# Binder edits against a bacterial GIY-YIG domain-containing protein

The target was a bacterial GIY-YIG domain-containing protein, possibly a single domain of it.

Target sequence: MKIGTYEFNRICNIEPEQNSGGLVSQYMPQSRYKNKNRLPLNRYGKGPFCKFRIPNCYPVSGVYAIVVGDKVKYIGECLNLSLRYNMGYGIISPRNCFKGGQETNCRVNNLVYEAASAGLKISLWFLQTGDYKAVESKLRATMEPEWNRI

Starting minibinder sequence: DDFDFDFDDDDEGDSEYRDKLLMKAKELLMELFQKYSKLADKAYEDDDEEELEKLEEILDIFDDFFEELDTGDLSPSEIKKIYKELKEIEKAL

Predicted complex (target, then binder):
Amino acid sequence: MKIGTYEFNRICNIEPEQNSGGLVSQYMPQSRYKNKNRLPLNRYGKGPFCKFRIPNCYPVSGVYAIVVGDKVKYIGECLNLSLRYNMGYGIISPRNCFKGGQETNCRVNNLVYEAASAGLKISLWFLQTGDYKAVESKLRATMEPEWNRI
Amino acid sequence: DDFDFDFDDDDEGDSEYRDKLLMKAKELLMELFQKYSKLADKAYEDDDEEELEKLEEILDIFDDFFEELDTGDLSPSEIKKIYKELKEIEKAL
Repeated sequence: MKIGTYEFNRICNIEPEQNSGGLVSQYMPQSRYKNKNRLPLNRYGKGPFCKFRIPNCYPVSGVYAIVVGDKVKYIGECLNLSLRYNMGYGIISPRNCFKGGQETNCRVNNLVYEAASAGLKISLWFLQTGDYKAVESKLRATMEPEWNRI
Repeated sequence: DDFDFDFDDDDEGDSEYRDKLLMKAKELLMELFQKYSKLADKAYEDDDEEELEKLEEILDIFDDFFEELDTGDLSPSEIKKIYKELKEIEKAL
């Protein structure tokens, strides 16, 4: 898939876990946090969230794109693609829901939840490159993907 | 399997050594996070509040390590310290 001037490789579909009825399973870890009564939720910590993963075989740096249907929604960079998706985005810890947590993880996870719950197909695309900061910056500036502006 | 890298080698200035160490630390973190997350889900389903509290505390440590490792600013010594702590947590499984 061509994104800007770059050829991105398809990694996988992002398919959040579903319940027995075929609906995206809602994941709400906030009540499990031991300090839930001492800290407020962060801006994106309300959820709801989902669980998903990608293959563990991508410990590589580069630029990734989240595509919903045929539209590039998010451009990001990583040092380890599998880690970013399988720990950062794919499973939201109870702590991350609260002040001081990783707000971007909550936000992107919730956006994946909402798109999948609407029945939209989500795919992950990747450009392996050592120049990932410059490439990401250029693509974000020229394309202004919807999820990067929220 | 355990990474068979000698952490006591004097490898100052070798960015390839640092990058390999960082990659191994991130890989171990991801594996342990997934295992502990499954255990915490089970403890929650079983209403085992004491076990759940212990597991969630370990998951909080993993979140701290994720943030530190994801910045890419760590020295080899700092990465080695995190890796050794992850190995100790692995042994407690």

Nothing was measured in a lab: all structures and outcomes were computational predictions.

## Glu56→Ser + Glu67→Asp

The first variant removed one acidic side chain and shortened another in the binder's second helix. Neither glutamate had assignable contacts, because the starting design, the initial baseline, had no reliable placement on the target. The variant scored below the baseline. It also lacked a dependable pose, leaving the drop unexplained.

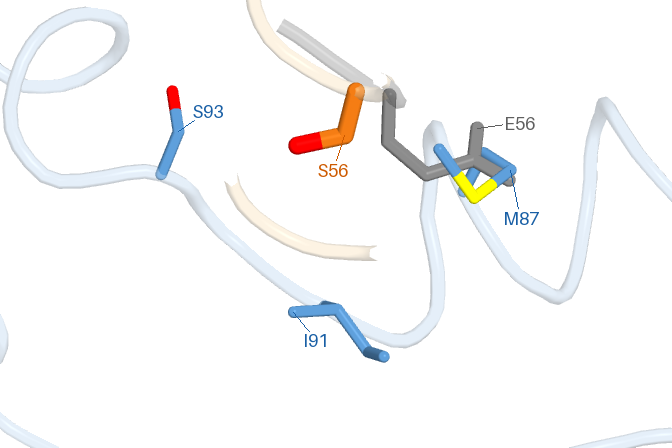
Glu56→Ser near target Met87, Ile91 and Ser93, with the old binder overlaid on the new pose, the old side chain gray, the new one orange and target residues blue. Throughout, dashed lines are the polar contacts of just the one model drawn; a bond that most other predictions lack is treated as absent in the text.

## Phe33→Met + Ser37→Asp

In the binder's first helix, an aromatic ring became a flexible chain and a small hydroxyl side chain became an acid. The original residues had no known partners. This pair scored below the baseline, and its binding position remained uncertain.

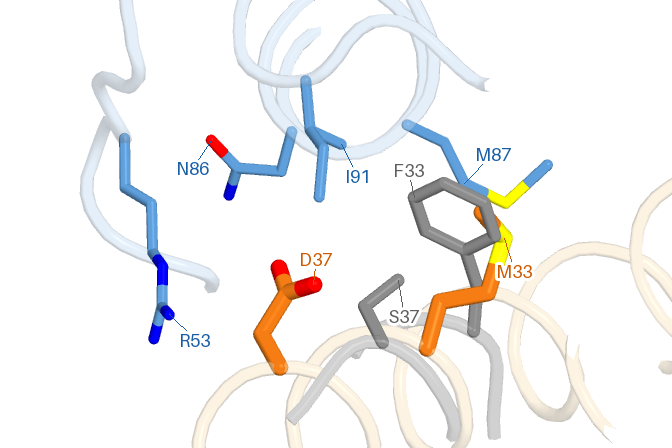
Phe33→Met + Ser37→Asp with target Arg53, Asn86, Met87 and Ile91.

## Phe33→Tyr + Asp41→Lys

These edits added a ring hydroxyl and reversed a charge at two first-helix positions without established contacts. The result fell below the baseline. Neither new side chain could be placed reliably against the target.

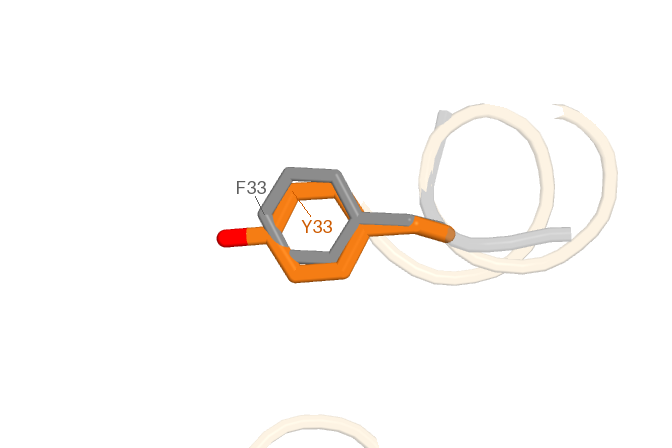
Phe33→Tyr, with the old binder overlaid on the new pose and no target residue close enough to draw.

## Asp64→Thr + Asp70→Asn

Two second-helix aspartates, their partners unknown, became neutral polar residues. The variant scored about level with the baseline and was not kept. Removing two negative charges did not settle the pose.

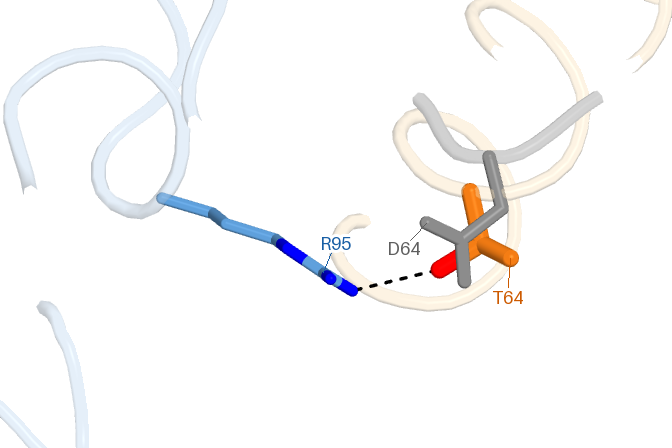
Asp64→Thr with target Arg95.

## Asp64→Asn + Phe66→Ile

An acid became an amide and a ring became a branched hydrocarbon, both at second-helix positions with unresolved contacts. Together they scored below the baseline. No trustworthy interface emerged to show which edit mattered.

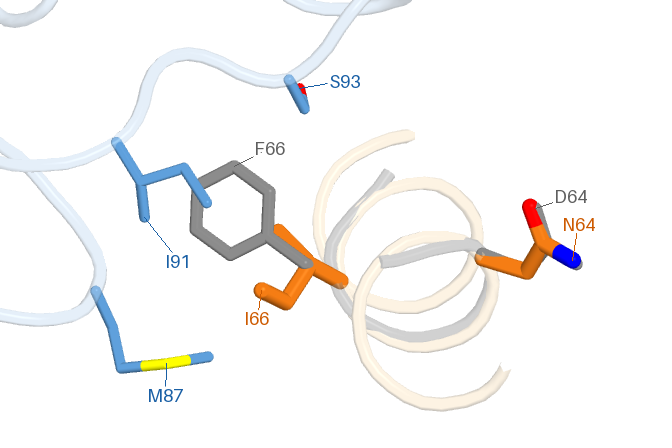
Asp64→Asn + Phe66→Ile near target Met87, Ile91 and Ser93, with the old binder overlaid on the new pose.

## Asp63→Leu

Hydrophobic leucine replaced a second-helix aspartate that had no defined partner. The variant came in below the baseline. This single edit suggested that aspartate suited the position better, although the uncertain pose could not show why.

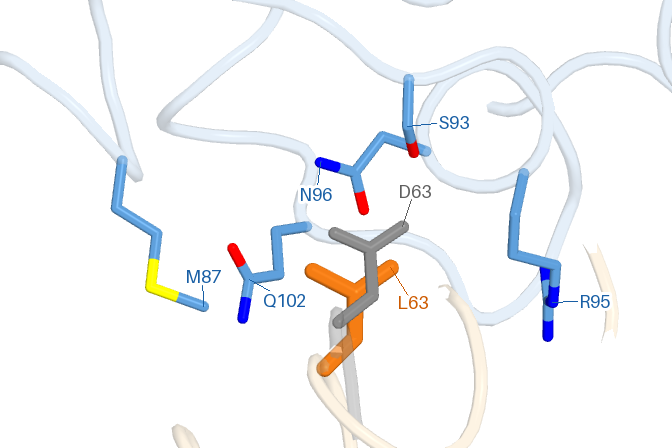
Asp63→Leu with target Met87, Ser93, Arg95, Asn96 and Gln102.

## Met30→Leu + Asp63→Ser

This variant put a branched side chain in the first helix and removed a charge from the second. What the old residues touched was unknown. It scored below the baseline, again without a dependable pose. Losing Asp63 may have contributed, but the edits could not be separated.

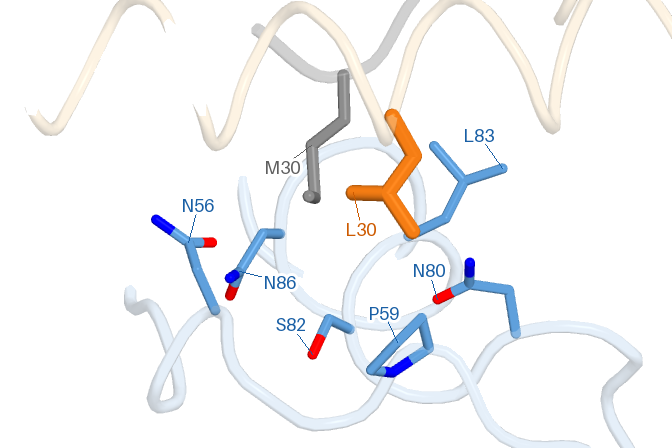
Met30→Leu with target Asn56, Pro59, Asn80, Ser82, Leu83 and Asn86.

## Phe33→Arg + Asp63→Glu

A first-helix ring gave way to a positive side chain, and a second-helix acid grew by one carbon. Neither position had established contacts. The combination scored below the baseline, with placement still unresolved. Keeping the charge at 63 was not sufficient in this pairing.

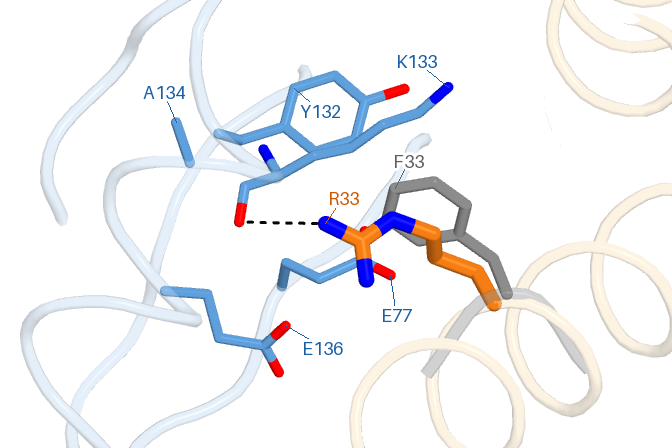
Phe33→Arg near target Glu77, Tyr132, Lys133, Ala134 and Glu136, with the old binder overlaid on the new pose.

## Asp60→Glu + Glu67→Lys

In the second helix, one acid was lengthened and another replaced by a base, both without known partners. The variant landed below the baseline. No reliable contacts were available to explain this.

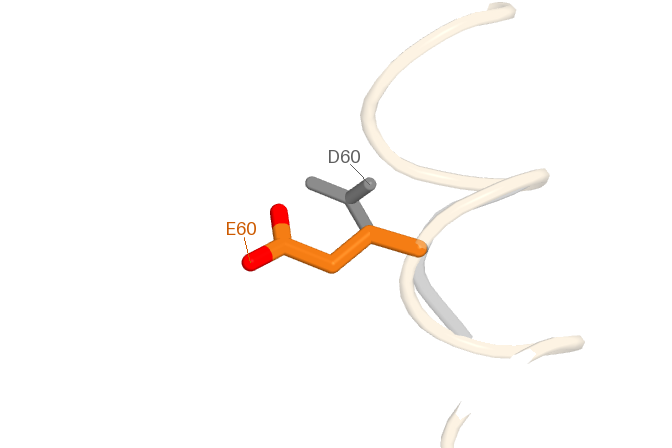
Asp60→Glu, with the old binder overlaid on the new pose and no target residue near enough to show.

## Phe33→Trp + Asp41→Lys

A larger ring accompanied the charge reversal at 41, at first-helix positions whose contacts remained undefined. This variant scored below the baseline and was not reliably docked. All four replacements of Phe33 had now fared worse, though each came with a second edit.

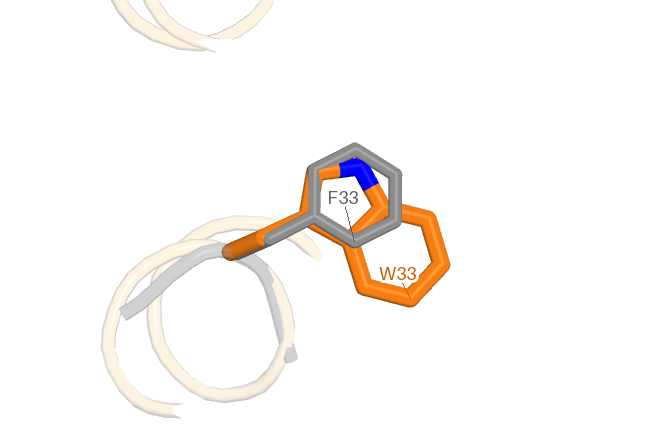
Phe33→Trp, with the old binder overlaid on the new pose and no target residue within drawing range.

## Gln34→Leu + Asp60→Asn

A first-helix amide became hydrophobic and a second-helix acid became neutral. Neither original residue had an identifiable partner. The pair scored below the baseline, and its pose was too uncertain to suggest a cause.

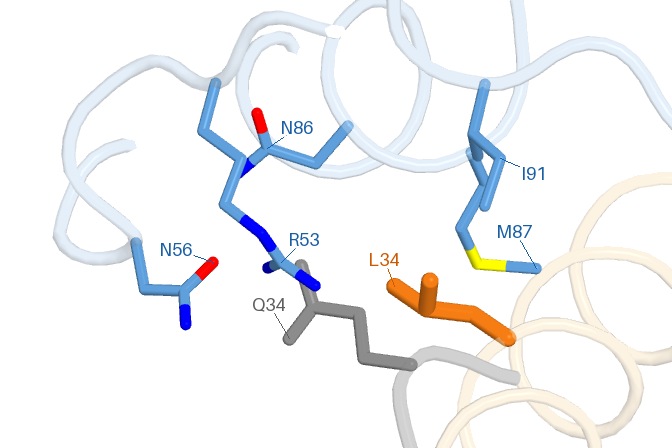
Gln34→Leu with target Arg53, Asn56, Asn86, Met87 and Ile91.

## Met30→Gln

Polar glutamine replaced a first-helix methionine of similar length, whose contacts were unknown. The edit scored below the baseline. The pose stayed unresolved, but the result hinted that position 30 preferred a nonpolar side chain.

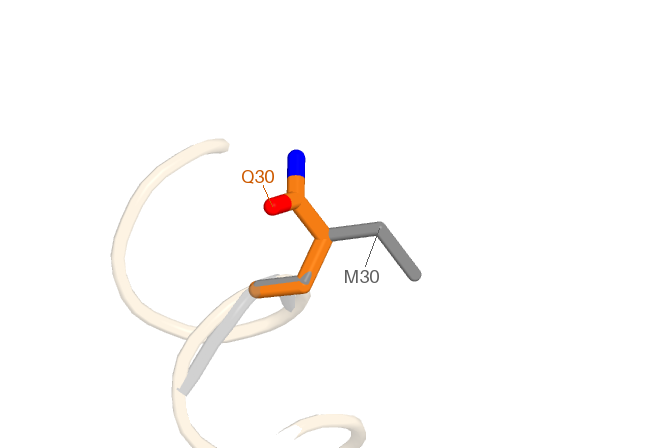
Met30→Gln, with the old binder overlaid on the new pose and no target residue close enough to draw.

## Lys26→Ser + Met30→Val

Two long side chains, one turn apart in the first helix and without assignable contacts, were shortened. The variant scored far above the baseline and replaced it.

The binder now had a credible pose. Its Ser26 hydrogen-bonded to target Asn80 and rested against Leu83, while its Val30 packed against target Asn86. Shorter side chains may have let the helix approach this surface closely, consistent with the longer leucine and glutamine at 30 having yielded no clear pose. Removing lysine may also have eased repulsion from a target face rich in basic residues. Neither edit was tested alone, so the credit belonged to the pair.

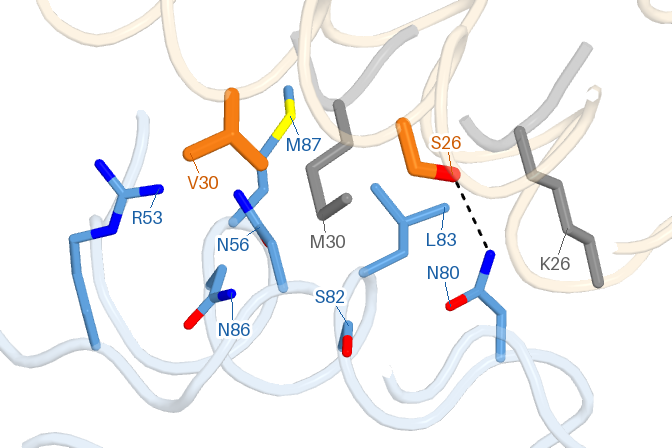
Lys26→Ser + Met30→Val with target Arg53, Asn56, Asn80, Ser82, Leu83, Asn86 and Met87.

## Ser37→Asp + Glu56→Asp

On the baseline carrying Ser26 and Val30, an acid was added to the first helix and another shortened in the second. Binder Ser37 had only grazed target Tyr27 and Arg32, while binder Glu56 had formed a salt bridge with Arg32 and packed against Lys34. The variant scored above the baseline, and both edits were carried forward.

Asp37 formed salt bridges with target Arg32 and Lys51, hydrogen-bonded to Tyr27 and contacted Ile91. Asp56 still lay against Lys34 but lost the bridge to Arg32. Elsewhere, binder Leu59 gained packing against target Pro94, and binder Asp60 gained a salt bridge with target Arg95.

An acid between two positive side chains was a plausible source of the gain, though the edits were not separated. Ser37→Asp had earlier scored below the baseline alongside Phe33→Met, so any benefit probably required an established pose, Phe33 or the accompanying Asp56.

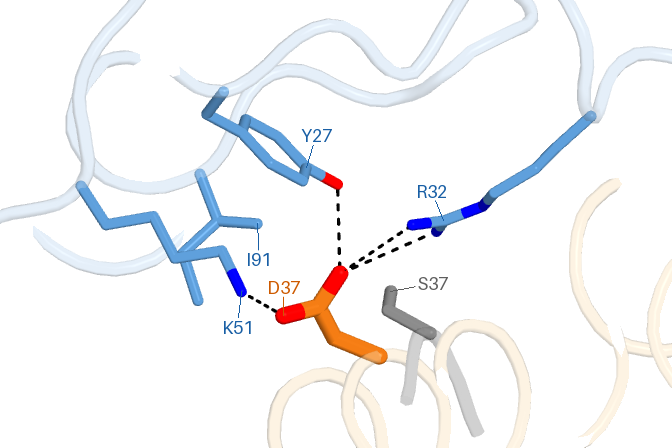
Ser37→Asp with target Tyr27, Arg32, Lys51 and Ile91.

## Gln34→Trp

A large aromatic side chain replaced the binder's first-helix glutamine, which had made only marginal contact with target Arg53, Asn86 and Ile91. The edit scored above the baseline and was kept.

Trp34 packed against target Lys51, Phe52, Arg53 and Ile91 and hydrogen-bonded to the backbone of Asn86. The indole probably filled space that glutamine had left open, covering nonpolar surface while donating a hydrogen bond. Leucine offered neither the same breadth nor that donor, although its earlier test included Asp60→Asn and a different baseline.

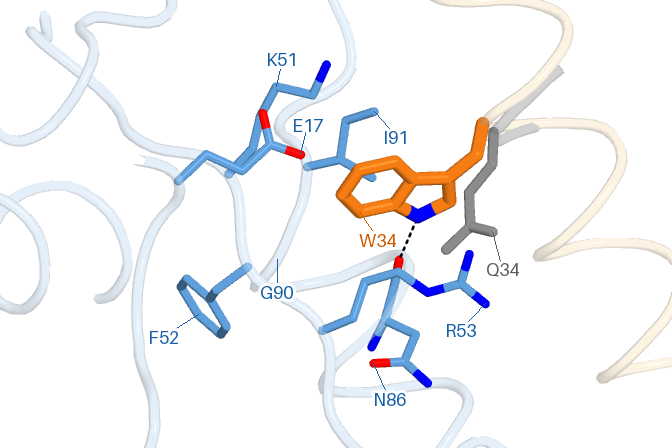
Gln34→Trp with target Glu17, Lys51, Phe52, Arg53, Asn86, Gly90 and Ile91.

## The resulting design

The best design carried Lys26→Ser + Met30→Val + Gln34→Trp + Ser37→Asp + Glu56→Asp. It scored far above the start and had a confidently predicted interface.

Final sequence: DDFDFDFDDDDEGDSEYRDKLLMKASELLVELFWKYDKLADKAYEDDDEEELEKLDEILDIFDDFFEELDTGDLSPSEIKKIYKELKEIEKAL

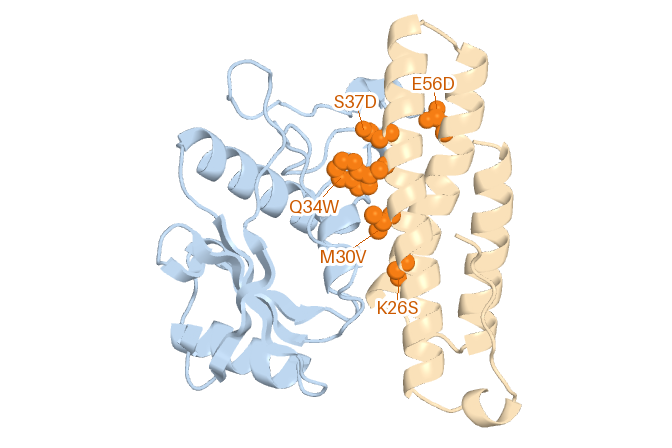
The whole final complex, with the target pale blue, the binder pale orange and side chains differing from the start as orange spheres.

## What the predictions favored

The predictions favored a nonpolar core flanked by acids. Along the binder's first helix, they favored small Ser26 and compact Val30 against target Asn80, Leu83 and Asn86, and a broad, hydrogen-bonding Trp34 between Phe52, Arg53 and Ile91. Binder Leu29, Phe33 and Phe66 gathered around target Met87, while binder Leu59 covered target Tyr33 and Pro94.

Acids matched the target's positive side chains. Binder Asp37 paired with Arg32 and Lys51, Glu31 with Arg53, and Asp70 with Arg84. Binder Asp60, Asp63, Asp64 and Glu67 surrounded target Arg95, and Asp60 also reached Lys34. These pairings came from the final model, and most were not tested individually.

The predictions argued against long side chains at 26 and 30 together, glutamine at 30 and leucine at 63. Replacing Phe33 or Phe66, or turning acids into lysines, also looked unfavorable, but only in paired edits. All these setbacks arose without a reliable pose, so they were weaker guides than the edits made once the interface had formed.